Q: The target is a DinB family protein from Taibaiella: MSGQIQQWQQQIDEVTHNFREEFGTLNAEELNRKPNGSTWSIAENMEHLISVNDSYFPIVEQLKAGSYKTPFLGKSAFFVKFMGNTLLKSVAPDRKKKMKTFPVWEPKNGSVNPDILQAFVKHQGALKKLVAESEPFLQRGTVISSPANRNIVYTLERAFEVIIAHEQRHFNQASEVMDAIFVNQYKYDI

The starting minibinder is: NEREERIDEGLKRIFFQLEGAEEFFLDFLGDDDDDDDDDEEKEERFERFIEKMQKAYRKLEKANK

A model of the two together, with the target as the first chain:
Amino acid sequence: MSGQIQQWQQQIDEVTHNFREEFGTLNAEELNRKPNGSTWSIAENMEHLISVNDSYFPIVEQLKAGSYKTPFLGKSAFFVKFMGNTLLKSVAPDRKKKMKTFPVWEPKNGSVNPDILQAFVKHQGALKKLVAESEPFLQRGTVISSPANRNIVYTLERAFEVIIAHEQRHFNQASEVMDAIFVNQYKYDI
Amino acid sequence: NEREERIDEGLKRIFFQLEGAEEFFLDFLGDDDDDDDDDEEKEERFERFIEKMQKAYRKLEKANK
Repeated sequence: MSGQIQQWQQQIDEVTHNFREEFGTLNAEELNRKPNGSTWSIAENMEHLISVNDSYFPIVEQLKAGSYKTPFLGKSAFFVKFMGNTLLKSVAPDRKKKMKTFPVWEPKNGSVNPDILQAFVKHQGALKKLVAESEPFLQRGTVISSPANRNIVYTLERAFEVIIAHEQRHFNQASEVMDAIFVNQYKYDI
Repeated sequence: NEREERIDEGLKRIFFQLEGAEEFFLDFLGDDDDDDDDDEEKEERFERFIEKMQKAYRKLEKANK
């Protein structure tokens, strides 16, 4: 368990490093630039990650307080395993199809945070702490509901696997946005 | 325990016998279909599906007492 937590924290640090390396020299206008009307900006990808990951913090607080209750389907080992495995597949970093997110996790219209990268880096520090604080519940195999829908159930361990894979996926998406922005700029400069 | 395992195996069998259930779950949980107009329909279908599985679970509980 503690080795798994260390591995997850390293993966979080690697994603944080990748975001800083790839996007750290971009100004606020570039971070918020959309390549077209249907594609998120680099900043929106980071805002989305913060929104999704932050929704898990209250769950862990409730677990620590002893007040967390899973819904009825959390009793089914089949559904816990099936839904968790399906969710992990849906966020795979190398999956090429665009992901539709739940409305609660959609970025707001236009990023208003000119320091979104710094906000993301700060968030990543809090996420590493959340992972470490979750050790007792990971050891017990604790089942939770998705923050987006109480009837979607999986283990907290699977939730962290999903969180980490999901961050890699959105880094890949943000990298594609950067390529699209610079390719379009190059085309018009000629 | 064995009772819980029998109930869960029965639930699994019912789930896989429902036409399109696995495909629907893959679509609902994070599929990237770009069909924004159907979100309410998908959510209603998910809720109806959950009700069916809860009802099946209760029947399996009674049958395995």

All structures and binding effects here are computed predictions, not laboratory measurements.

The first step is D8G/F15Y, in the binder's first helix. D8 hydrogen-bonds to the target's S76 and F78 backbone, while F15 rests on target F78, F79 and F82. Is the variant a weaker or stronger partner?

A: Much weaker, by prediction, with no reliable bound arrangement. Glycine removes a hydrogen-bonding side chain and may loosen the helix, while tyrosine brings a hydroxyl to an oily patch. The start remains the running best.

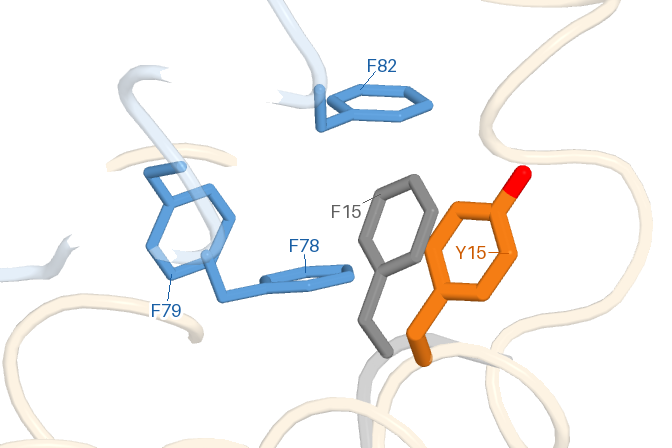
F15Y beside target F78, F79 and F82, with the old side chain gray, the new one orange and target residues blue. Throughout, dashed lines are the polar contacts of just the one model drawn; the text follows the consensus of the predictions, so the two can differ.

Q: F15L/F25K changes F15 again, along with F25, which lies against target F82 and M83 from the second helix. Gain, loss or neutral?

A: A large predicted loss, with placement uncertain. Leucine covers less surface, and lysine's charge probably suits these nonpolar neighbors poorly.

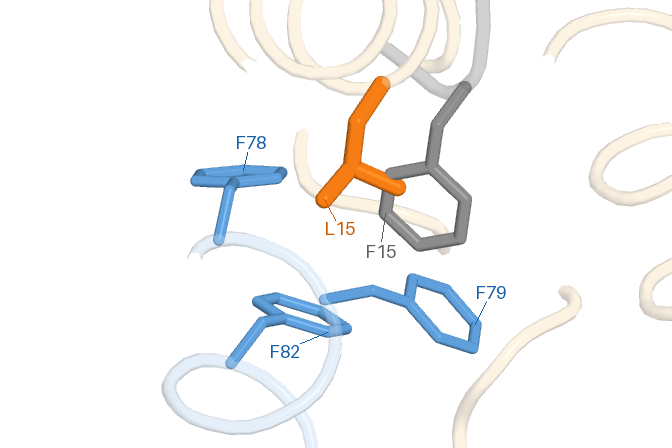
F15L with target F78, F79 and F82.

Q: F15L/F46L adds an edit in the third helix instead, where F46 touches target N149, N151 and I152. What happens to binding?

A: It likely drops sharply, and no convincing complex forms. Both positions stay hydrophobic, so ring size or shape may matter at one or both.

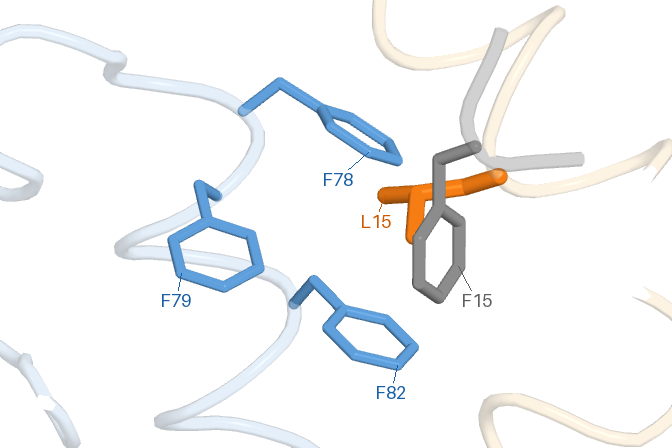
F15L near target F78, F79 and F82.

Q: In L11N/D32E, L11 contacts target F79 from the first helix, and loop residue D32 forms a salt bridge with target K97. What is the impact on binding strength?

A: Predicted strength falls steeply, leaving no dependable pose. Glutamate keeps the charge, so polar asparagine against a phenyl ring is the likelier cause, though it is not isolated.

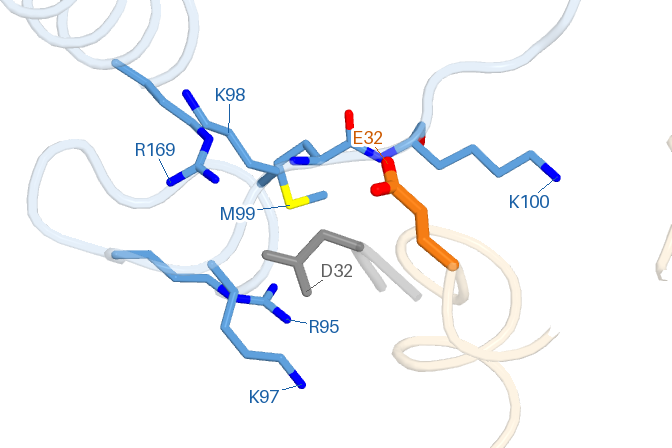
D32E overlaid on the earlier pose, near target K97, K98 and M99.

Q: F28K/D35Y alters second-helix F28, which grazes target F102, N149 and I152, and loop residue D35, which brushes target K100. Where does it land relative to the running best?

A: Below it in predicted binding. Neither new residue keeps a steady contact. The binder loses negative charge near a lysine-rich target loop, which may contribute.

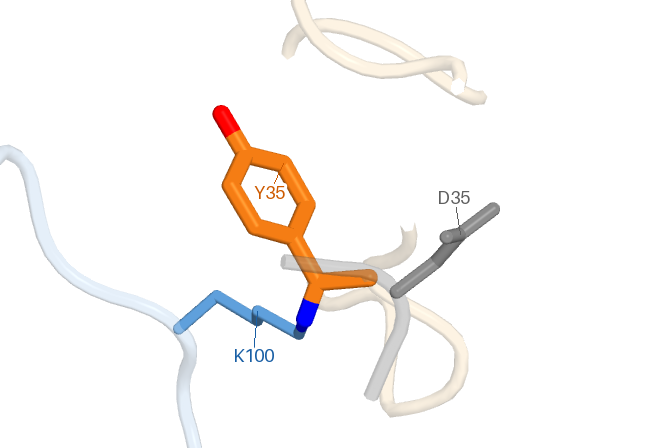
D35Y beside target K100.

Q: F28L/D39E revisits F28 and lengthens third-helix D39, a salt-bridge partner of target K100. Weaker or stronger?

A: Apparently neither, in the prediction. E39 keeps the bridge and L28 makes no lasting contact, suggesting that the F28 ring is dispensable. The start is still the running best.

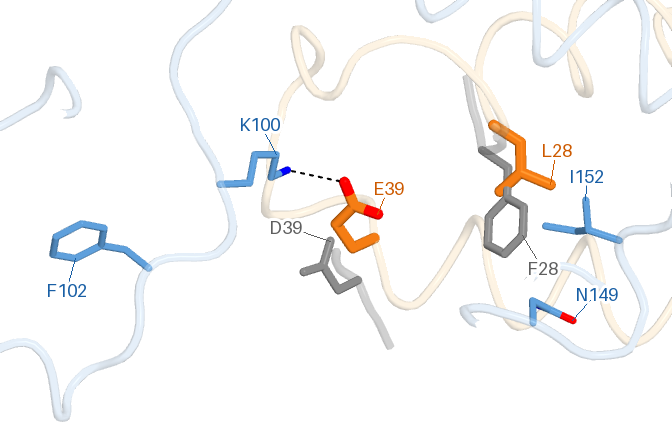
F28L/D39E with target K100, F102, N149 and I152.

Q: D8F/F46H replaces D8, with its hydrogen bonds to target S76 and F78, and F46, which sits against target I152. How would you label it?

A: A heavy computed loss, without a trustworthy pose. Phenylalanine cannot reproduce aspartate's hydrogen bonding, and histidine makes position 46 more polar. Either could be responsible.

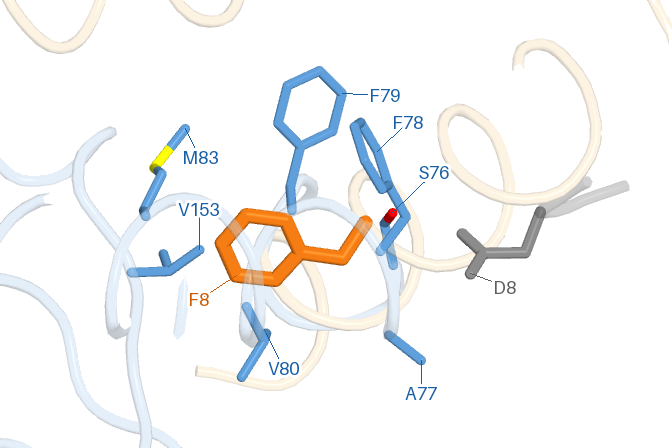
D8F overlaid on the earlier pose, near target S76, A77 and F78.

Q: D32N/I50D neutralizes the partner of target K97 and changes third-helix I50, which touches target L73 and N151. What becomes of binding?

A: It likely goes far down, and the binder finds no settled position. Losing the salt bridge and pressing a carboxylate against leucine could both be costly.

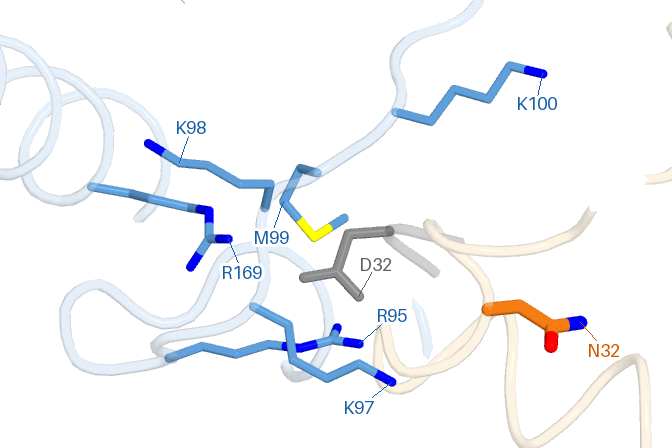
D32N overlaid on the earlier pose, near target K97, K98 and M99.

Q: Q54S/Y57I edits third-helix residues that both lean on target F72. How is binding strength affected?

A: It is predicted to decrease greatly, with the docking unresolved. Shorter side chains may leave F72 uncovered, and both favor helices less.

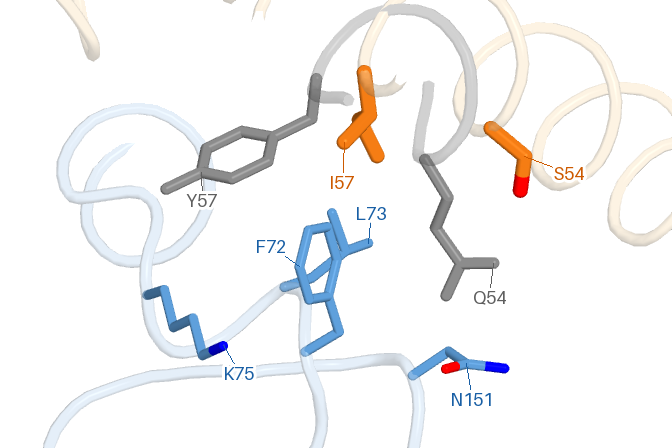
Q54S/Y57I overlaid on the earlier pose, near target F72, L73 and K75.

Q: F15Y/E47P returns to the ring facing target F78, F79 and F82, and changes E47, which only skims target N149 and N151. Where does it land?

A: Far below the running best in predicted binding, with no clear pose. Proline probably disrupts the third helix. F15Y never appears alone, so its share is unknown.

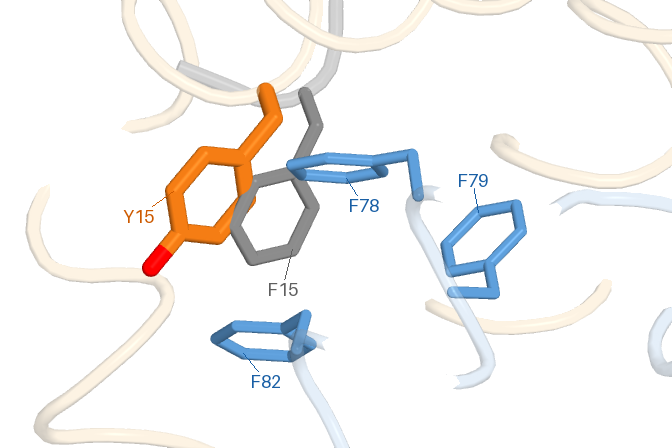
F15Y against target F78, F79 and F82.

Q: In K12T/L26P, first-helix K12 lies along target F78, and second-helix L26 meets target T86. A weaker or stronger partner?

A: Far weaker, the model suggests, and it cannot place the binder with confidence. Threonine lacks lysine's long carbon chain, and proline may kink the helix.

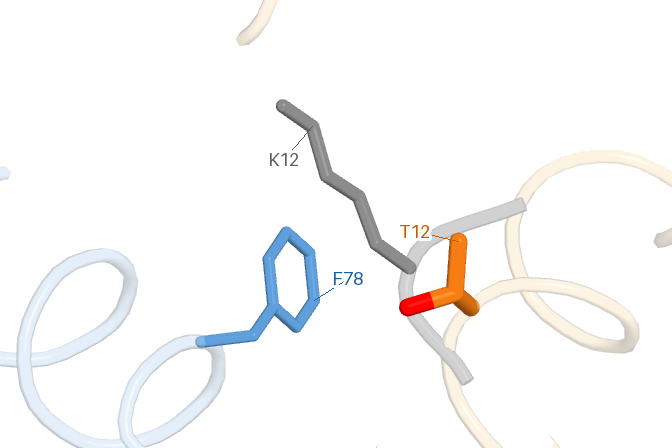
K12T beside target F78.

Q: F16L/E22V changes first-helix F16, against target F78, and second-helix E22, against target F82. Gain, loss or neutral?

A: A major predicted loss, with no reliable complex. Both replacements are hydrophobic but shorter, so they may fail to reach those rings.

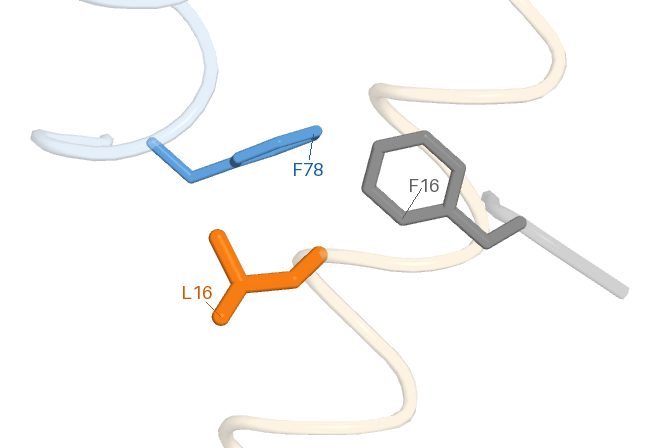
F16L overlaid on the earlier pose, beside target F78.

Q: L11I/L29R edits L11, touching target F79, and second-helix L29, nestled among target M83, T86 and I152. What happens to binding?

A: It likely falls a long way, and the pose is uncertain. Arginine puts a bulky charge into a largely nonpolar site, though isoleucine's different branching could also hurt.

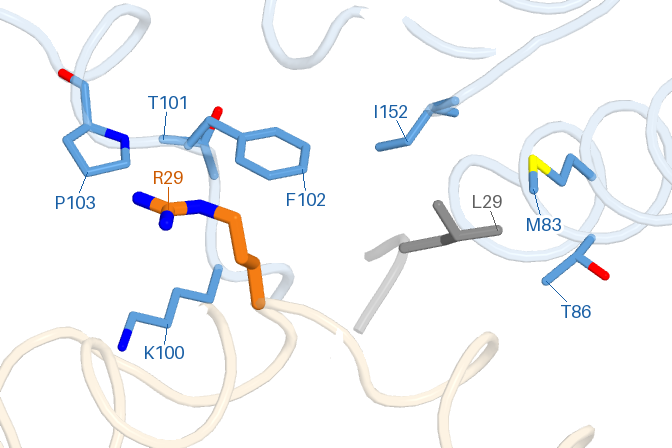
L29R overlaid on the earlier pose, near target M83, T86 and I152.

Q: L11F/D33E changes that same neighbor of target F79, plus loop residue D33, which grazes target K100. What is the impact?

A: Predicted binding strength increases, and this becomes the running best. F11 reaches target L73, S76, F78 and F79, while E33 has no steady partner. Binder F25 and I50 pick up F79 as M53 loses it, and binder F46 gains target M83. The larger ring plausibly fills the hydrophobic patch better, although the edits are not separated.

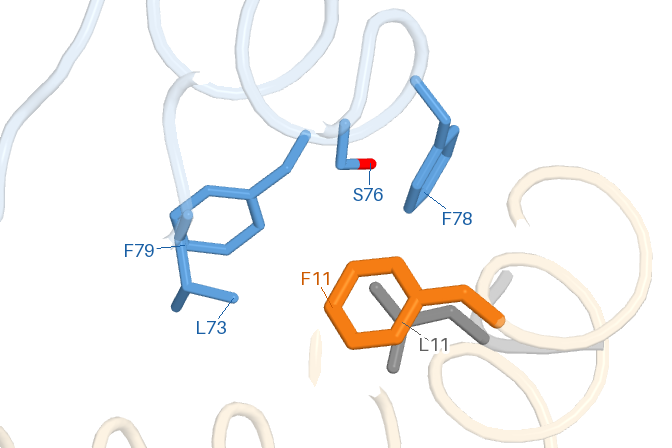
L11F among target L73, S76, F78 and F79.

Q: On that design, E22G/L26S shrinks the residues touching target F82 and T86. Where does it land?

A: Far below the running best, as computed. Neither replacement holds a contact. Glycine and serine probably lack the reach, and may also destabilize the second helix.

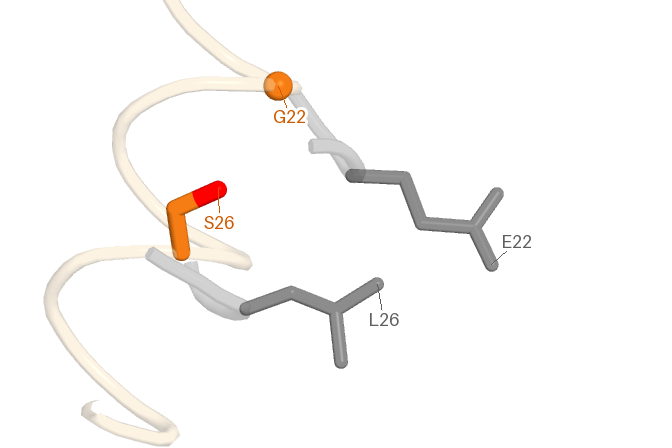
E22G/L26S, with the old binder overlaid on the new pose and no target residue close enough to draw.

Q: L26E/M53L alters L26, against target T86, and third-helix M53, now only brushing target L73. Weaker or stronger?

A: Much weaker, the prediction says, with no convincing pose. Proline, serine and glutamate at 26 all accompany large losses, hinting that leucine's nonpolar bulk matters, but each comes with another edit.

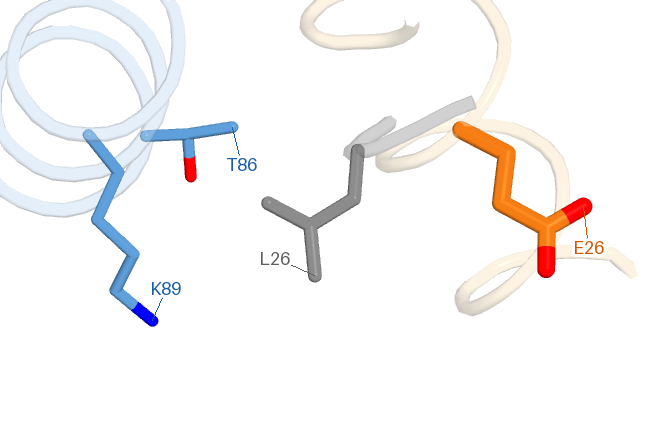
L26E overlaid on the earlier pose, near target T86 and K89.

Q: In F25L/D36M, F25 contacts target F79, F82 and M83, while loop residue D36 now only grazes target K100. How would you label it?

A: A predicted gain, and both edits join the running best. L25 keeps F82 and M83 but gives up F79, which binder F49 now touches. M36 lies against K100 and forms a backbone hydrogen bond to it. Methionine may suit lysine's carbon chain, and leucine may let neighbors repack; neither can be credited alone.

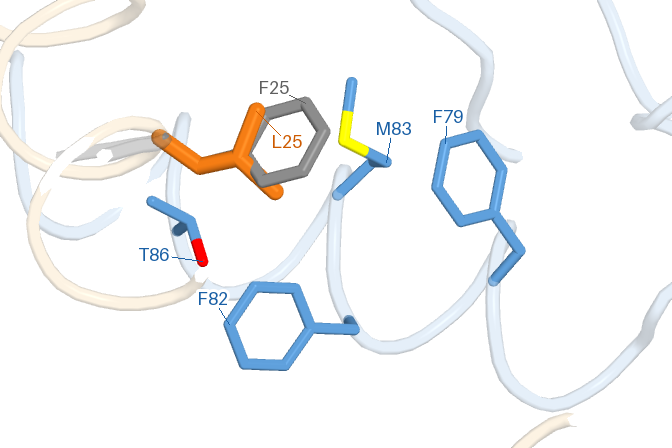
F25L with target F79, F82, M83 and T86.

Q: D31Q/F46Q changes loop residue D31, hydrogen-bonded to the backbone of target K100, and F46, which covers target M83, N149, N151 and I152. What happens to binding?

A: It likely goes down sharply, and the binder shifts. Q31 touches target M99 instead, and Q46 has only a hydrogen bond to N149. Some contacts appear elsewhere, but binder F11, E22 and L26 lose target L73, F82 and T86, respectively. The new hydrogen bond probably cannot make up for the lost packing and loop anchor.

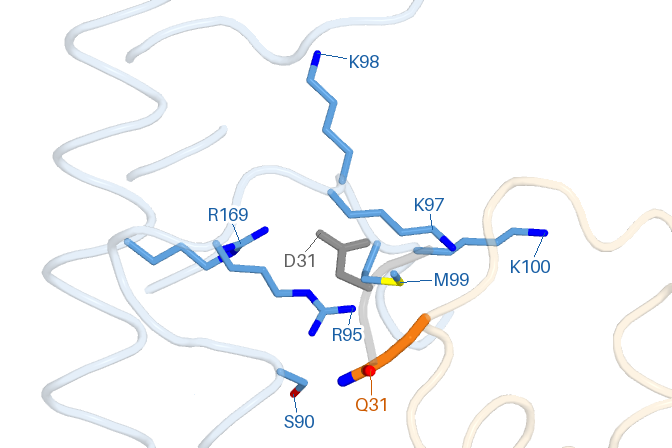
D31Q near target K98, M99 and K100.

Q: Which design is best overall?

A: The one carrying L11F/F25L/D33E/D36M, predicted to bind far better than the start, with a confidently modelled interface: NEREERIDEGFKRIFFQLEGAEEFLLDFLGDDEDDMDDDEEKEERFERFIEKMQKAYRKLEKANK

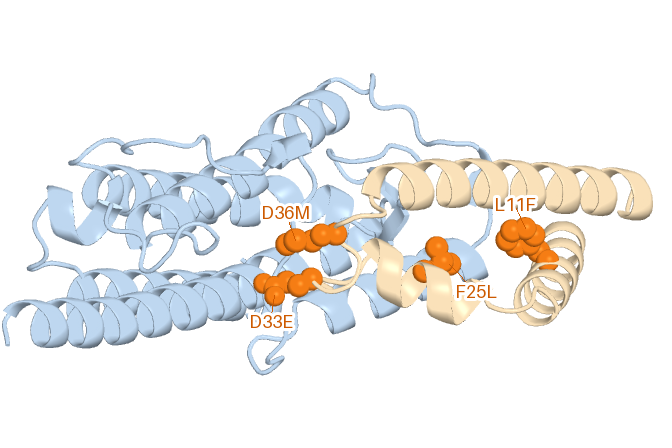
The final complex, with the target pale blue, the binder pale orange and side chains that differ from the start as orange spheres.

Q: What does this target want from a binder?

A: The predictions favor broad hydrophobic cover of the target's F78, F79, F82 and M83: phenylalanine at binder positions 11, 15, 16 and 46, leucine at 25, 26 and 29, and isoleucine at 50. Long side chains at binder 12, 22, 54 and 57 extend that cover and reach target F72.

Around it, they favor binder D8 hydrogen-bonding near target S76, and a mostly acidic stretch facing the target's lysines: D31 at the K100 backbone, D32 paired with K97, and an acid at 39 paired with K100, alongside M36. Binder positions 28 and 39 tolerate conservative changes.

They disfavor polar or charged replacements within the hydrophobic face, proline or glycine in the helices, and most shortening of contacting side chains, with F25L an exception. Because the edits come in pairs, each single-position preference remains an inference.